Design review: a helical minibinder against a MarR family transcriptional regulator

The most distinctive residue at this site is a phenylalanine on a target helix, a broad greasy ring that a binder can cover. The target is the MarR family EPS-associated transcriptional regulator from Betaproteobacteria, and the sequence used here may be one domain of it. The binder is a 63-residue minibinder. Structures and effects on binding alike are computed from models, and no experiment has tested them.

Target sequence: MHSAPHRPMTPKDEAHFKLLRILELEPDITQRELARRLGVSMGKANYLLNGLIEKGLVKASNFSRGDHKLNKLIYLLTPAGFTNRVQLTRCYLARKEAEYEALHIEIESLRQAQLEAESKGL
Starting binder sequence: MSDYNFKSFEDIKEFIRELIKSGSPLAKEFLEFLKTQREILKKYGNDKEAEEQVEELLKLYEQ

The predicted pose of the binder on its target:
């Protein structure tokens, strides 16, 4: 038994990052479309979104238009939400770069082993 | 997580002043964020107080 916890980005942190990035660009996105883009259920998308609102990273605002008062929510990042997204971007990139390097090493190891097997088994 | 804890509008203003004074690259990123917020708030027009606050924050970059 060895694995110690590391400070890598958790799946929840990744979901928060993706959610903050989407809302930064499309504050009037529907929860249905948000769920589709995140690849999660609408219930999960709603849960994640409400978590960000509760933490003060996102503010929900009502929008009414015209004489036919259709209420629509828009989701704006707060200043804290923006700085949180910046921090998460750094974490996400660092993790992806580490994953790429690990994969590259694995591929080279397998390629070398195959070359050795071919030189022996011809 | 981030330790950026804004308890008031004045805290946000001081944060921006410090970013600008220190020459932090985050100052430019925050400026672009505020410009985008201004456009969104003008588009929907349903929160004039927030719109005024964003304009006030943007003016800090003009000083």
């Amino acid at each position: 038994m060895h694995s110690a916890p590391h400070r890598p980005m958790t799946p929840k942190d990744e979901a928060h990052f993706k959610l903050l990035r989407i809302l930064e660009l499309e504050p009037d996105i529907t929860q249905r479309e948000l769920a589709r883009r995140l690849g999660v259920s609408m219930g999960k998308a709603n849960y994640l979104l409400n978590g960000l609102i509760e933490k003060g990273l996102v503010k929900a605002s009502n929008f009414s238009r015209g004489d036919h008062k259709l209420n629509k929510l828009i989701y704006l990042l707060t200043p804290a939400g923006f700085t949180n997204r910046v921090q998460l971007t750094r974490c996400y990139l660092a993790r992806k770069e580490a994953e790429y390097e690990a994969l590259h090493i694995e591929i080279e190891s397998l390629r070398q082993a195959q070359l050795e097997a071919e030189s022996k088994g011809l | 997580m981030s330790d950026y804890n804004f308890k008031s509008f004045e805290d946000i203003k001081e944060f921006i002043r410090e970013l600008i004074k220190s020459g932090s690259p985050l100052a430019k990123e925050f400026l672009e964020f505020l410009k985008t917020q201004r456009e969104i708030l003008k588009k929907y027009g349903n929160d004039k107080e927030a719109e005024e606050q964003v304009e006030e924050l943007l003016k800090l970059y003009e000083q």

That phenylalanine is F82. Around it on the target lie P79, A80, T83 and V86, with the strand residues F63, I74, L76 and L77 close by and charged K59, E24 and R85 toward the edges. The starting binder covers this surface mostly with its second helix: L26, E29, F30, F33, I40, L41 and Y44 all touch the target. F15 and I12 add contacts from the first helix, and D47, in a loop, forms a salt bridge with K59. In what follows, each candidate is compared with the parent sequence, meaning the best design so far.

The first candidate carries two mutations, K7E and Y44I, and the pair seems to help binding, by prediction. Binder Y44, on the second helix, hydrogen-bonds to target D28 and touches F63 and I74; I44 keeps only F63. Residue 7 has no steady target contact either way. The binder also shifts, so that E29 gains a salt bridge with R85 while Y4 and F6 lose contacts. An aliphatic side chain plausibly suits greasy F63, but the gain can't be assigned to either mutation. Both join the parent sequence.

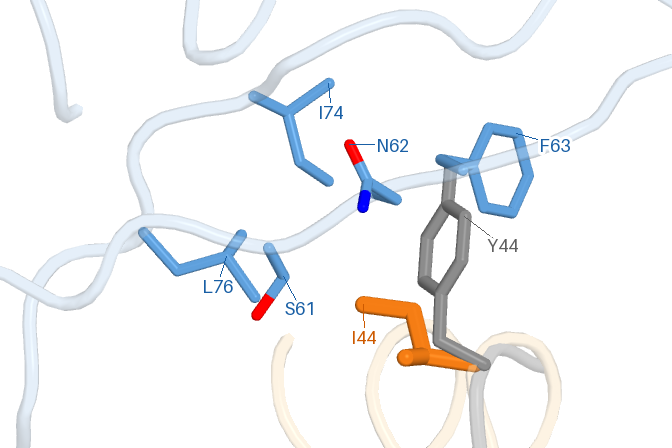
Y44I in close-up, with the old side chain gray, the new one orange and target residues including F63, I74 and L76 blue. Dashes in these pictures mark polar contacts in a single prediction; the text goes by what most predictions agree on, which may be fewer bonds.

Applied to the parent sequence, E39K together with L41Y is predicted to disfavor binding. L41, on the second helix, only grazes target L76, and Y41 makes a fuller contact with it. Residue 39 touches nothing steadily before or after. The added contact therefore doesn't explain the loss, and the two mutations aren't separated. The parent sequence stands.

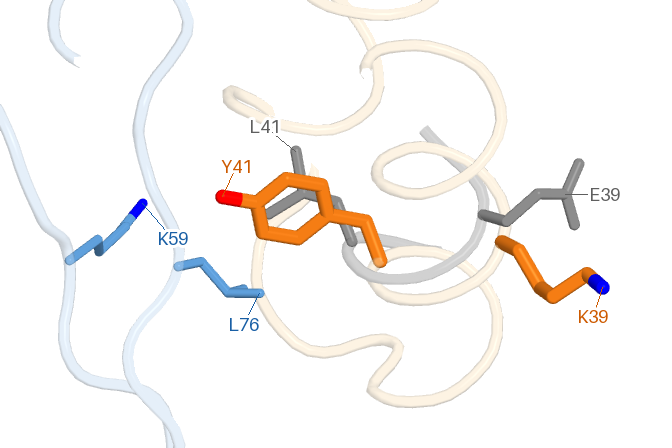
L41Y and E39K in close-up, with target residues K59 and L76.

If F30L is tested, it should come out far behind the parent sequence, according to the model. F30 sits mid-helix and lies against target F82 and T83. With leucine there, the model settles on no reliable placement, so no new contacts can be read. The likely reason is the loss of an aromatic ring facing F82. F30 stays.

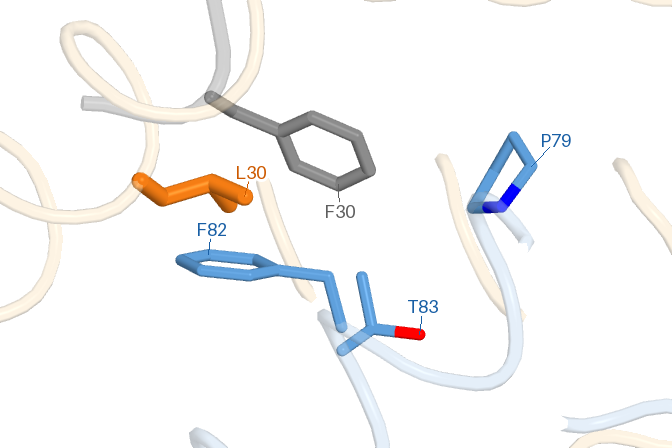
F30L in close-up, with target residues P79, F82 and T83.

Comment on the candidate with I16V: it seems to hurt binding, by prediction. Residue 16 is on the first helix and has no steady target contact as isoleucine or as valine. The change removes a single carbon, and the interface contacts don't explain the result. I16 is kept.

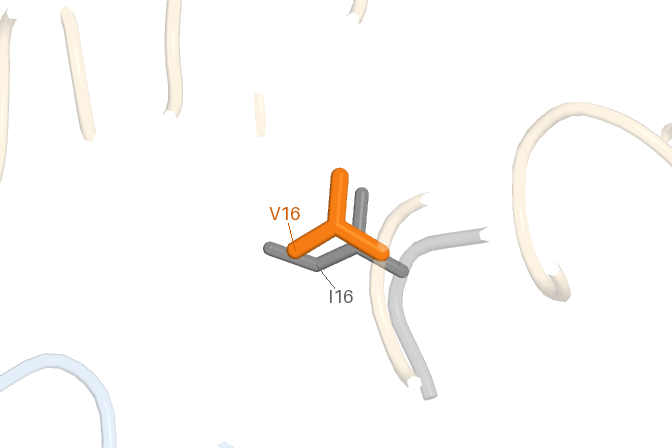
I16V in close-up, where no target residue is near enough to be drawn.

Applied to the parent sequence, E14R is predicted to favor binding. This first-helix position also has no steady contact with the target, before or after. The mutation turns a negative side chain positive, but no contact shows how that would help. R14 is carried forward all the same.

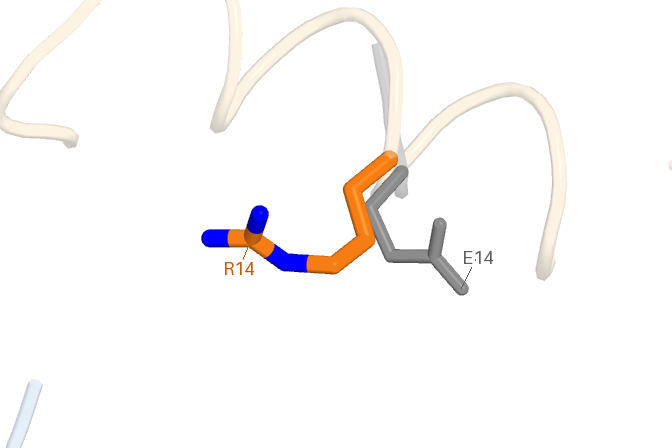
E14R in close-up, where no target residue is near enough to be drawn.

If D3E and L34I are tested together, they should come out far behind the parent sequence, the model predicts. L34, on the second helix, lightly touches target P79, and I34 doesn't. Neighboring F33 loses its contact with P79 too, while E3 comes only marginally near target H6. Weaker cover over P79 may be part of the cause, though the mutations aren't separated. Neither is kept.

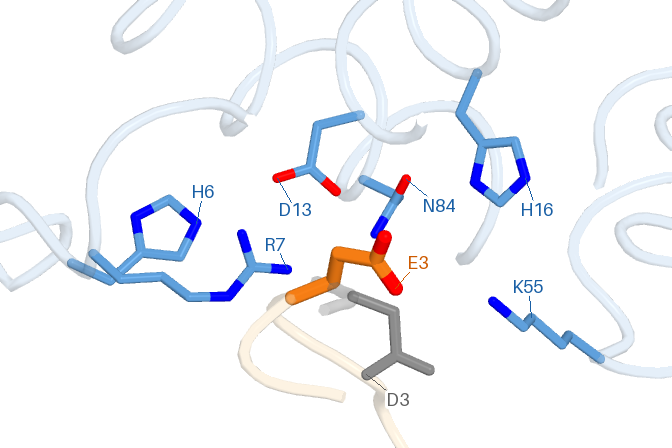
D3E in close-up, with nearby target residues including H6, R7 and K55.

Comment on the candidate with L26Y and A50Y: the pair seems to hurt binding badly, by prediction. L26, near the start of the second helix, contacts target V86; Y26 reaches F17, T89, Y92 and L93 instead. On the third helix, A50 is only marginally near K59, while Y50 touches T78 and P79 and hydrogen-bonds to the backbone of L77. The binder shifts, and I12 leaves P79 and A80. Two bulky side chains may force that move, at a cost the new contacts don't repay. The parent sequence is unchanged.

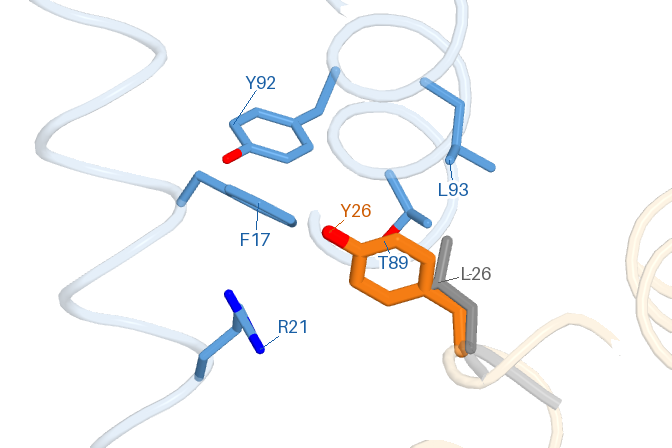
L26Y in close-up, with target residues F17, R21, T89, Y92 and L93.

Applied to the parent sequence, F30S is predicted to disfavor binding. F30 covers target P79, F82 and T83, whereas S30 leaves only traces of contact with F82 and V86. E29 also loses F82, and F33 loses T78 and P79. A new salt bridge between binder D3 and target R7 doesn't make up for this. Serine is small and polar, a poor match for a greasy patch. The predicted loss is smaller than with F30L, an order the contacts don't explain. F30 stays.

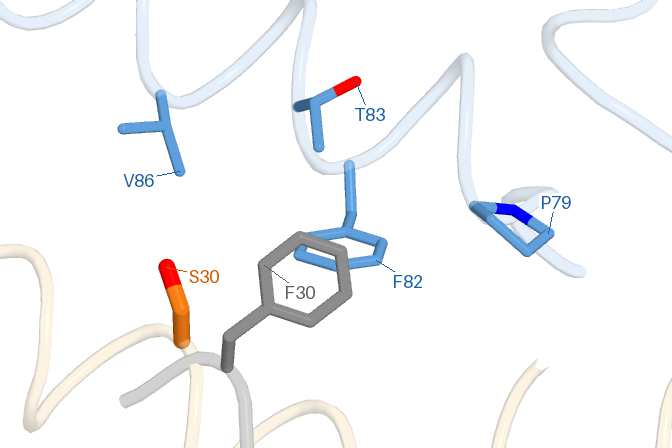
F30S in close-up, with target residues P79, F82, T83 and V86.

If F33Y and N46G are tested together, they should come out far behind the parent sequence, the model predicts. F33 touches target L77, T78, P79 and F82. Y33 keeps L77 and F82 and adds a hydrogen bond to the backbone of L77, but loses T78 and P79. In the nearby loop, N46 has a slight contact with N62 that G46 lacks. The polar hydroxyl may sit badly in a greasy contact, though this pair alone can't show it. Both mutations are dropped.

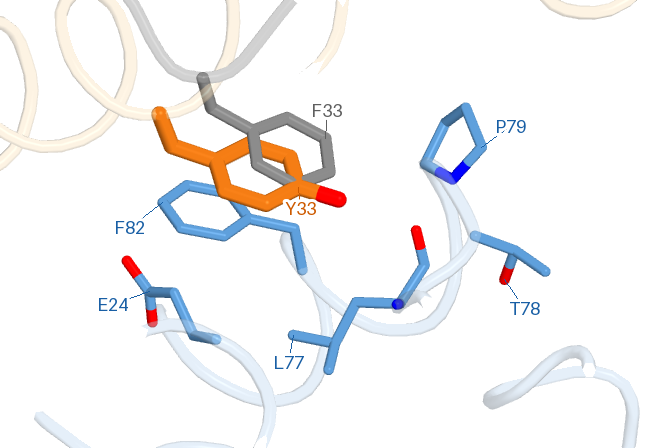
F33Y in close-up, with target residues including L77, T78, P79 and F82.

Comment on the candidate with F6Y and I44Y: the pair seems to hurt binding, by prediction. F6, in the leading loop, touches target T83, and Y6 has no steady contact. At position 44, tyrosine keeps both F63 and I74, the residues that isoleucine touches. The binder shifts and F33 loses P79. The lost contacts at 6 and 33 may account for the drop, but the mutations aren't separated. I44 and F6 remain.

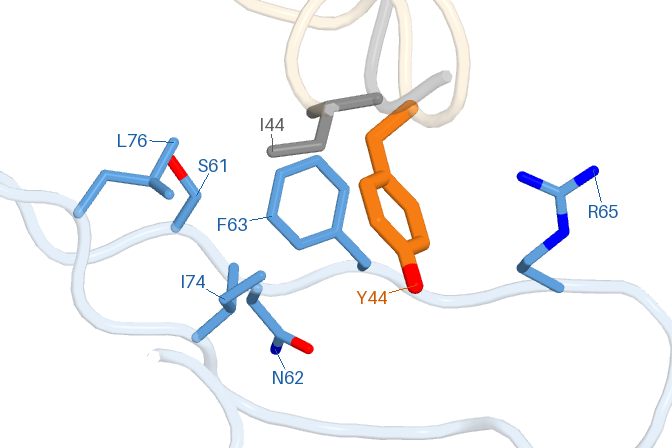
I44Y in close-up, with target residues including F63, I74 and L76.

Applied to the parent sequence, L34F with Q37H is predicted to disfavor binding strongly. L34 brushes target P79, and the side chain of Q37 hydrogen-bonds to the backbone of L77. With both changed, the model gives no trustworthy placement for either new side chain. Losing the Q37 hydrogen bond is one plausible cause, and the larger ring at 34 is another. The parent sequence stands.

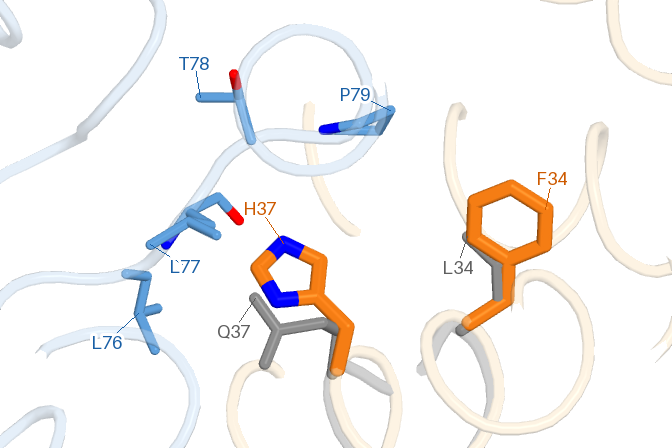
Q37H and L34F in close-up, with target residues L76, L77, T78 and P79.

If S2Q and F15N are tested together, they should come out about level with the parent sequence, the model predicts. F15, on the first helix, touches target T83, and N15 touches nothing steadily. Residue 2 has no steady contact in either form. The F15 contact may therefore contribute little, unless S2Q offsets its loss. With no predicted gain, the parent sequence is retained.

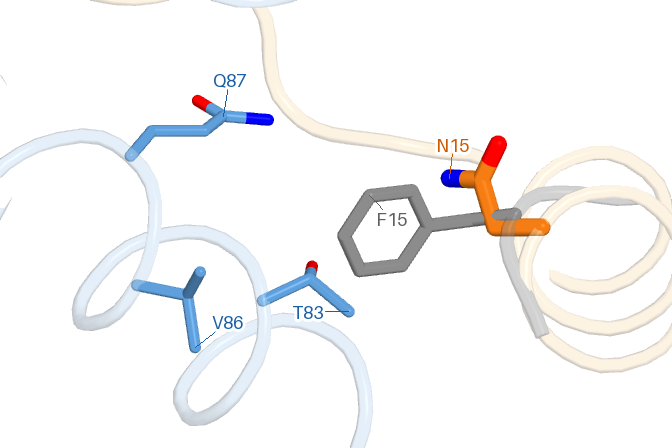
F15N in close-up, with target residues T83, V86 and Q87.

Comment on the candidate with F33Y alone: it seems to hurt binding badly, by prediction. Y33 again hydrogen-bonds to the backbone of target L77, and it keeps P79 and F82 but loses its packing against L77 and T78. F6 gains A80 while I12 loses it. With no second mutation present, the predicted penalty belongs to the tyrosine, and the likeliest reason is its polar hydroxyl in a greasy setting. F33 stays.

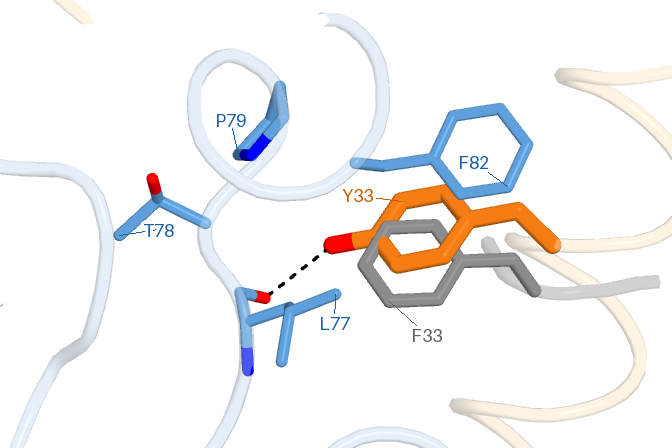
F33Y in close-up, with target residues L77, T78, P79 and F82.

Applied to the parent sequence, F30L with I44M is predicted to disfavor binding strongly. F30 covers target P79, F82 and T83, and I44 covers F63 and I74. The model places neither replacement reliably. F30L had the same large predicted cost by itself, so the loss of the ring is probably enough, and I44M can't be judged from this candidate. Neither is kept.

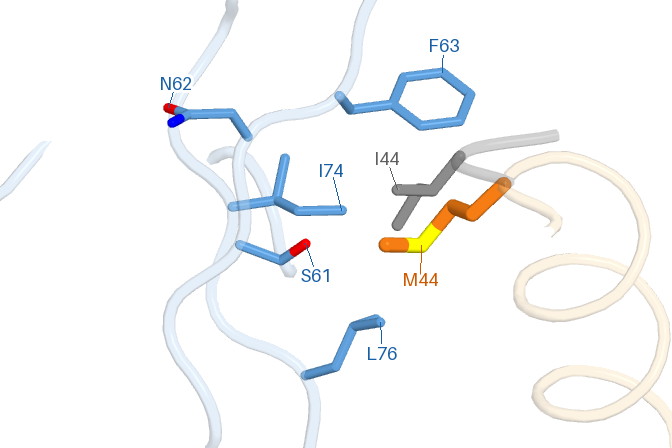
I44M in close-up, with target residues including F63, I74 and L76.

If L26I and T36R are tested together, they should come out ahead of the parent sequence, the model predicts. I26 keeps the contact with target V86 that L26 makes. T36, also on the second helix, has no steady contact, while R36 comes marginally near E24. Opposite charges there may help a little, though F33 loses P79 and the pair isn't separated. Both mutations join the parent sequence.

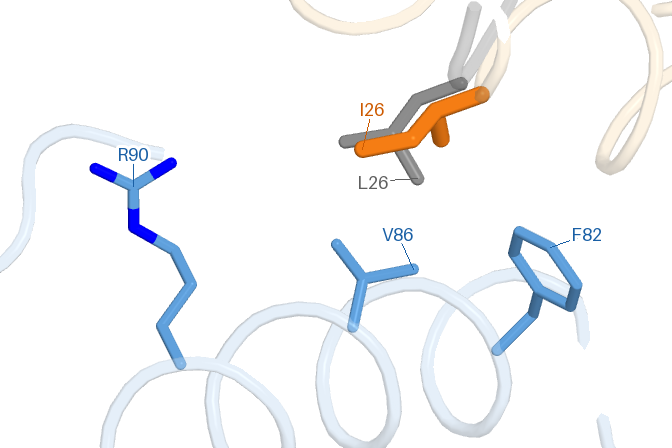
L26I in close-up, with target residues F82, V86 and R90.

Comment on the candidate with Q37M and D47W: the pair seems to hurt binding badly, by prediction. Q37 gives up its hydrogen bond to the backbone of target L77, and M37 touches L76 and P79 instead. D47 gives up its salt bridge with K59, and W47 spreads over K59, A60, S61 and L76. More contact doesn't bring a better prediction here, perhaps because two polar interactions are lost. Q37 and D47 stay.

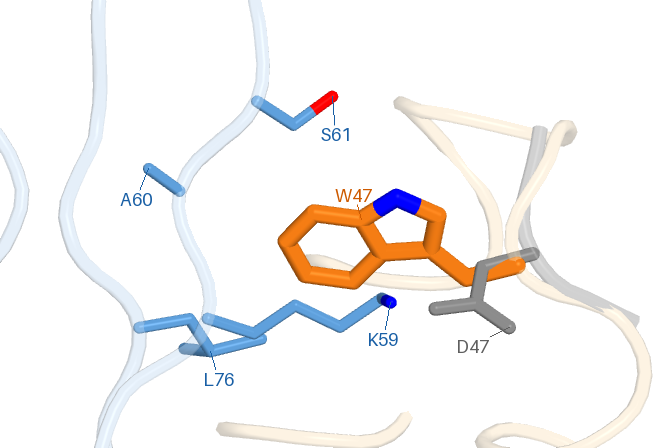
D47W in close-up, with target residues K59, A60, S61 and L76.

Applied to the parent sequence, L57I is predicted to disfavor binding. L57, on the third helix, touches target P79, and so does I57; I44 even gains F63. The contacts don't explain the loss, though the branched side chain has a different shape. L57 is kept.

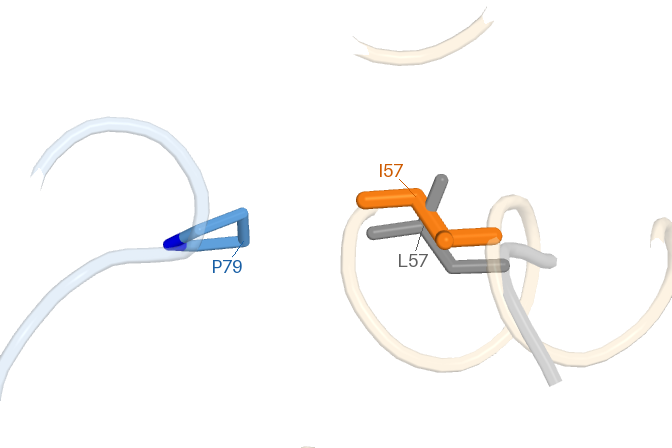
L57I in close-up, with target residue P79.

The best design overall is therefore the parent sequence carrying K7E, Y44I, E14R, L26I and T36R, and it is predicted to bind far better than the starting binder.

Best binder sequence: MSDYNFESFEDIKRFIRELIKSGSPIAKEFLEFLKRQREILKKIGNDKEAEEQVEELLKLYEQ

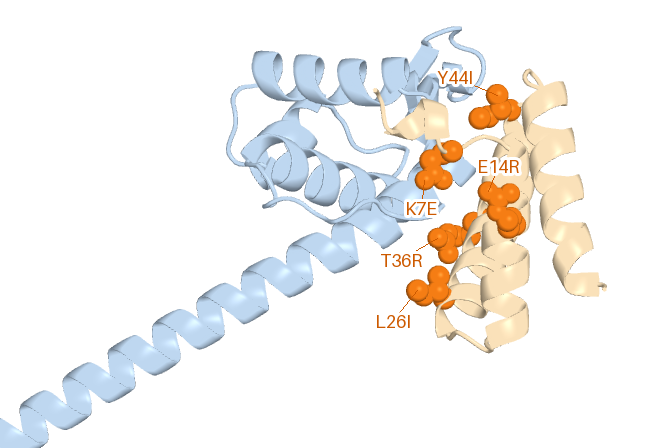
The whole complex, with the target pale blue, the binder pale orange and the side chains that differ from the starting binder shown as orange spheres.

The predictions favor a binder whose second helix lays greasy side chains over P79, F82 and their neighbors. Position 30 wants phenylalanine: leucine and serine both fare worse. Position 33 wants phenylalanine without a hydroxyl, since tyrosine carries a large predicted cost even alone. Position 26 appears to want a compact aliphatic side chain against V86, and position 44 an aliphatic one near F63 and I74, though the evidence at both comes from paired mutations. Q37, with its hydrogen bond to the backbone of L77, and D47, with its salt bridge to K59, look worth keeping, with the same doubt. L57 is best left as leucine beside P79, and I16 as isoleucine, for reasons the contacts don't show. R14 is favored without a visible contact, and R36 may owe something to E24. What to avoid is trimming or adding polarity to the phenylalanines at 30 and 33, and trading polar contacts at the edge for bulk.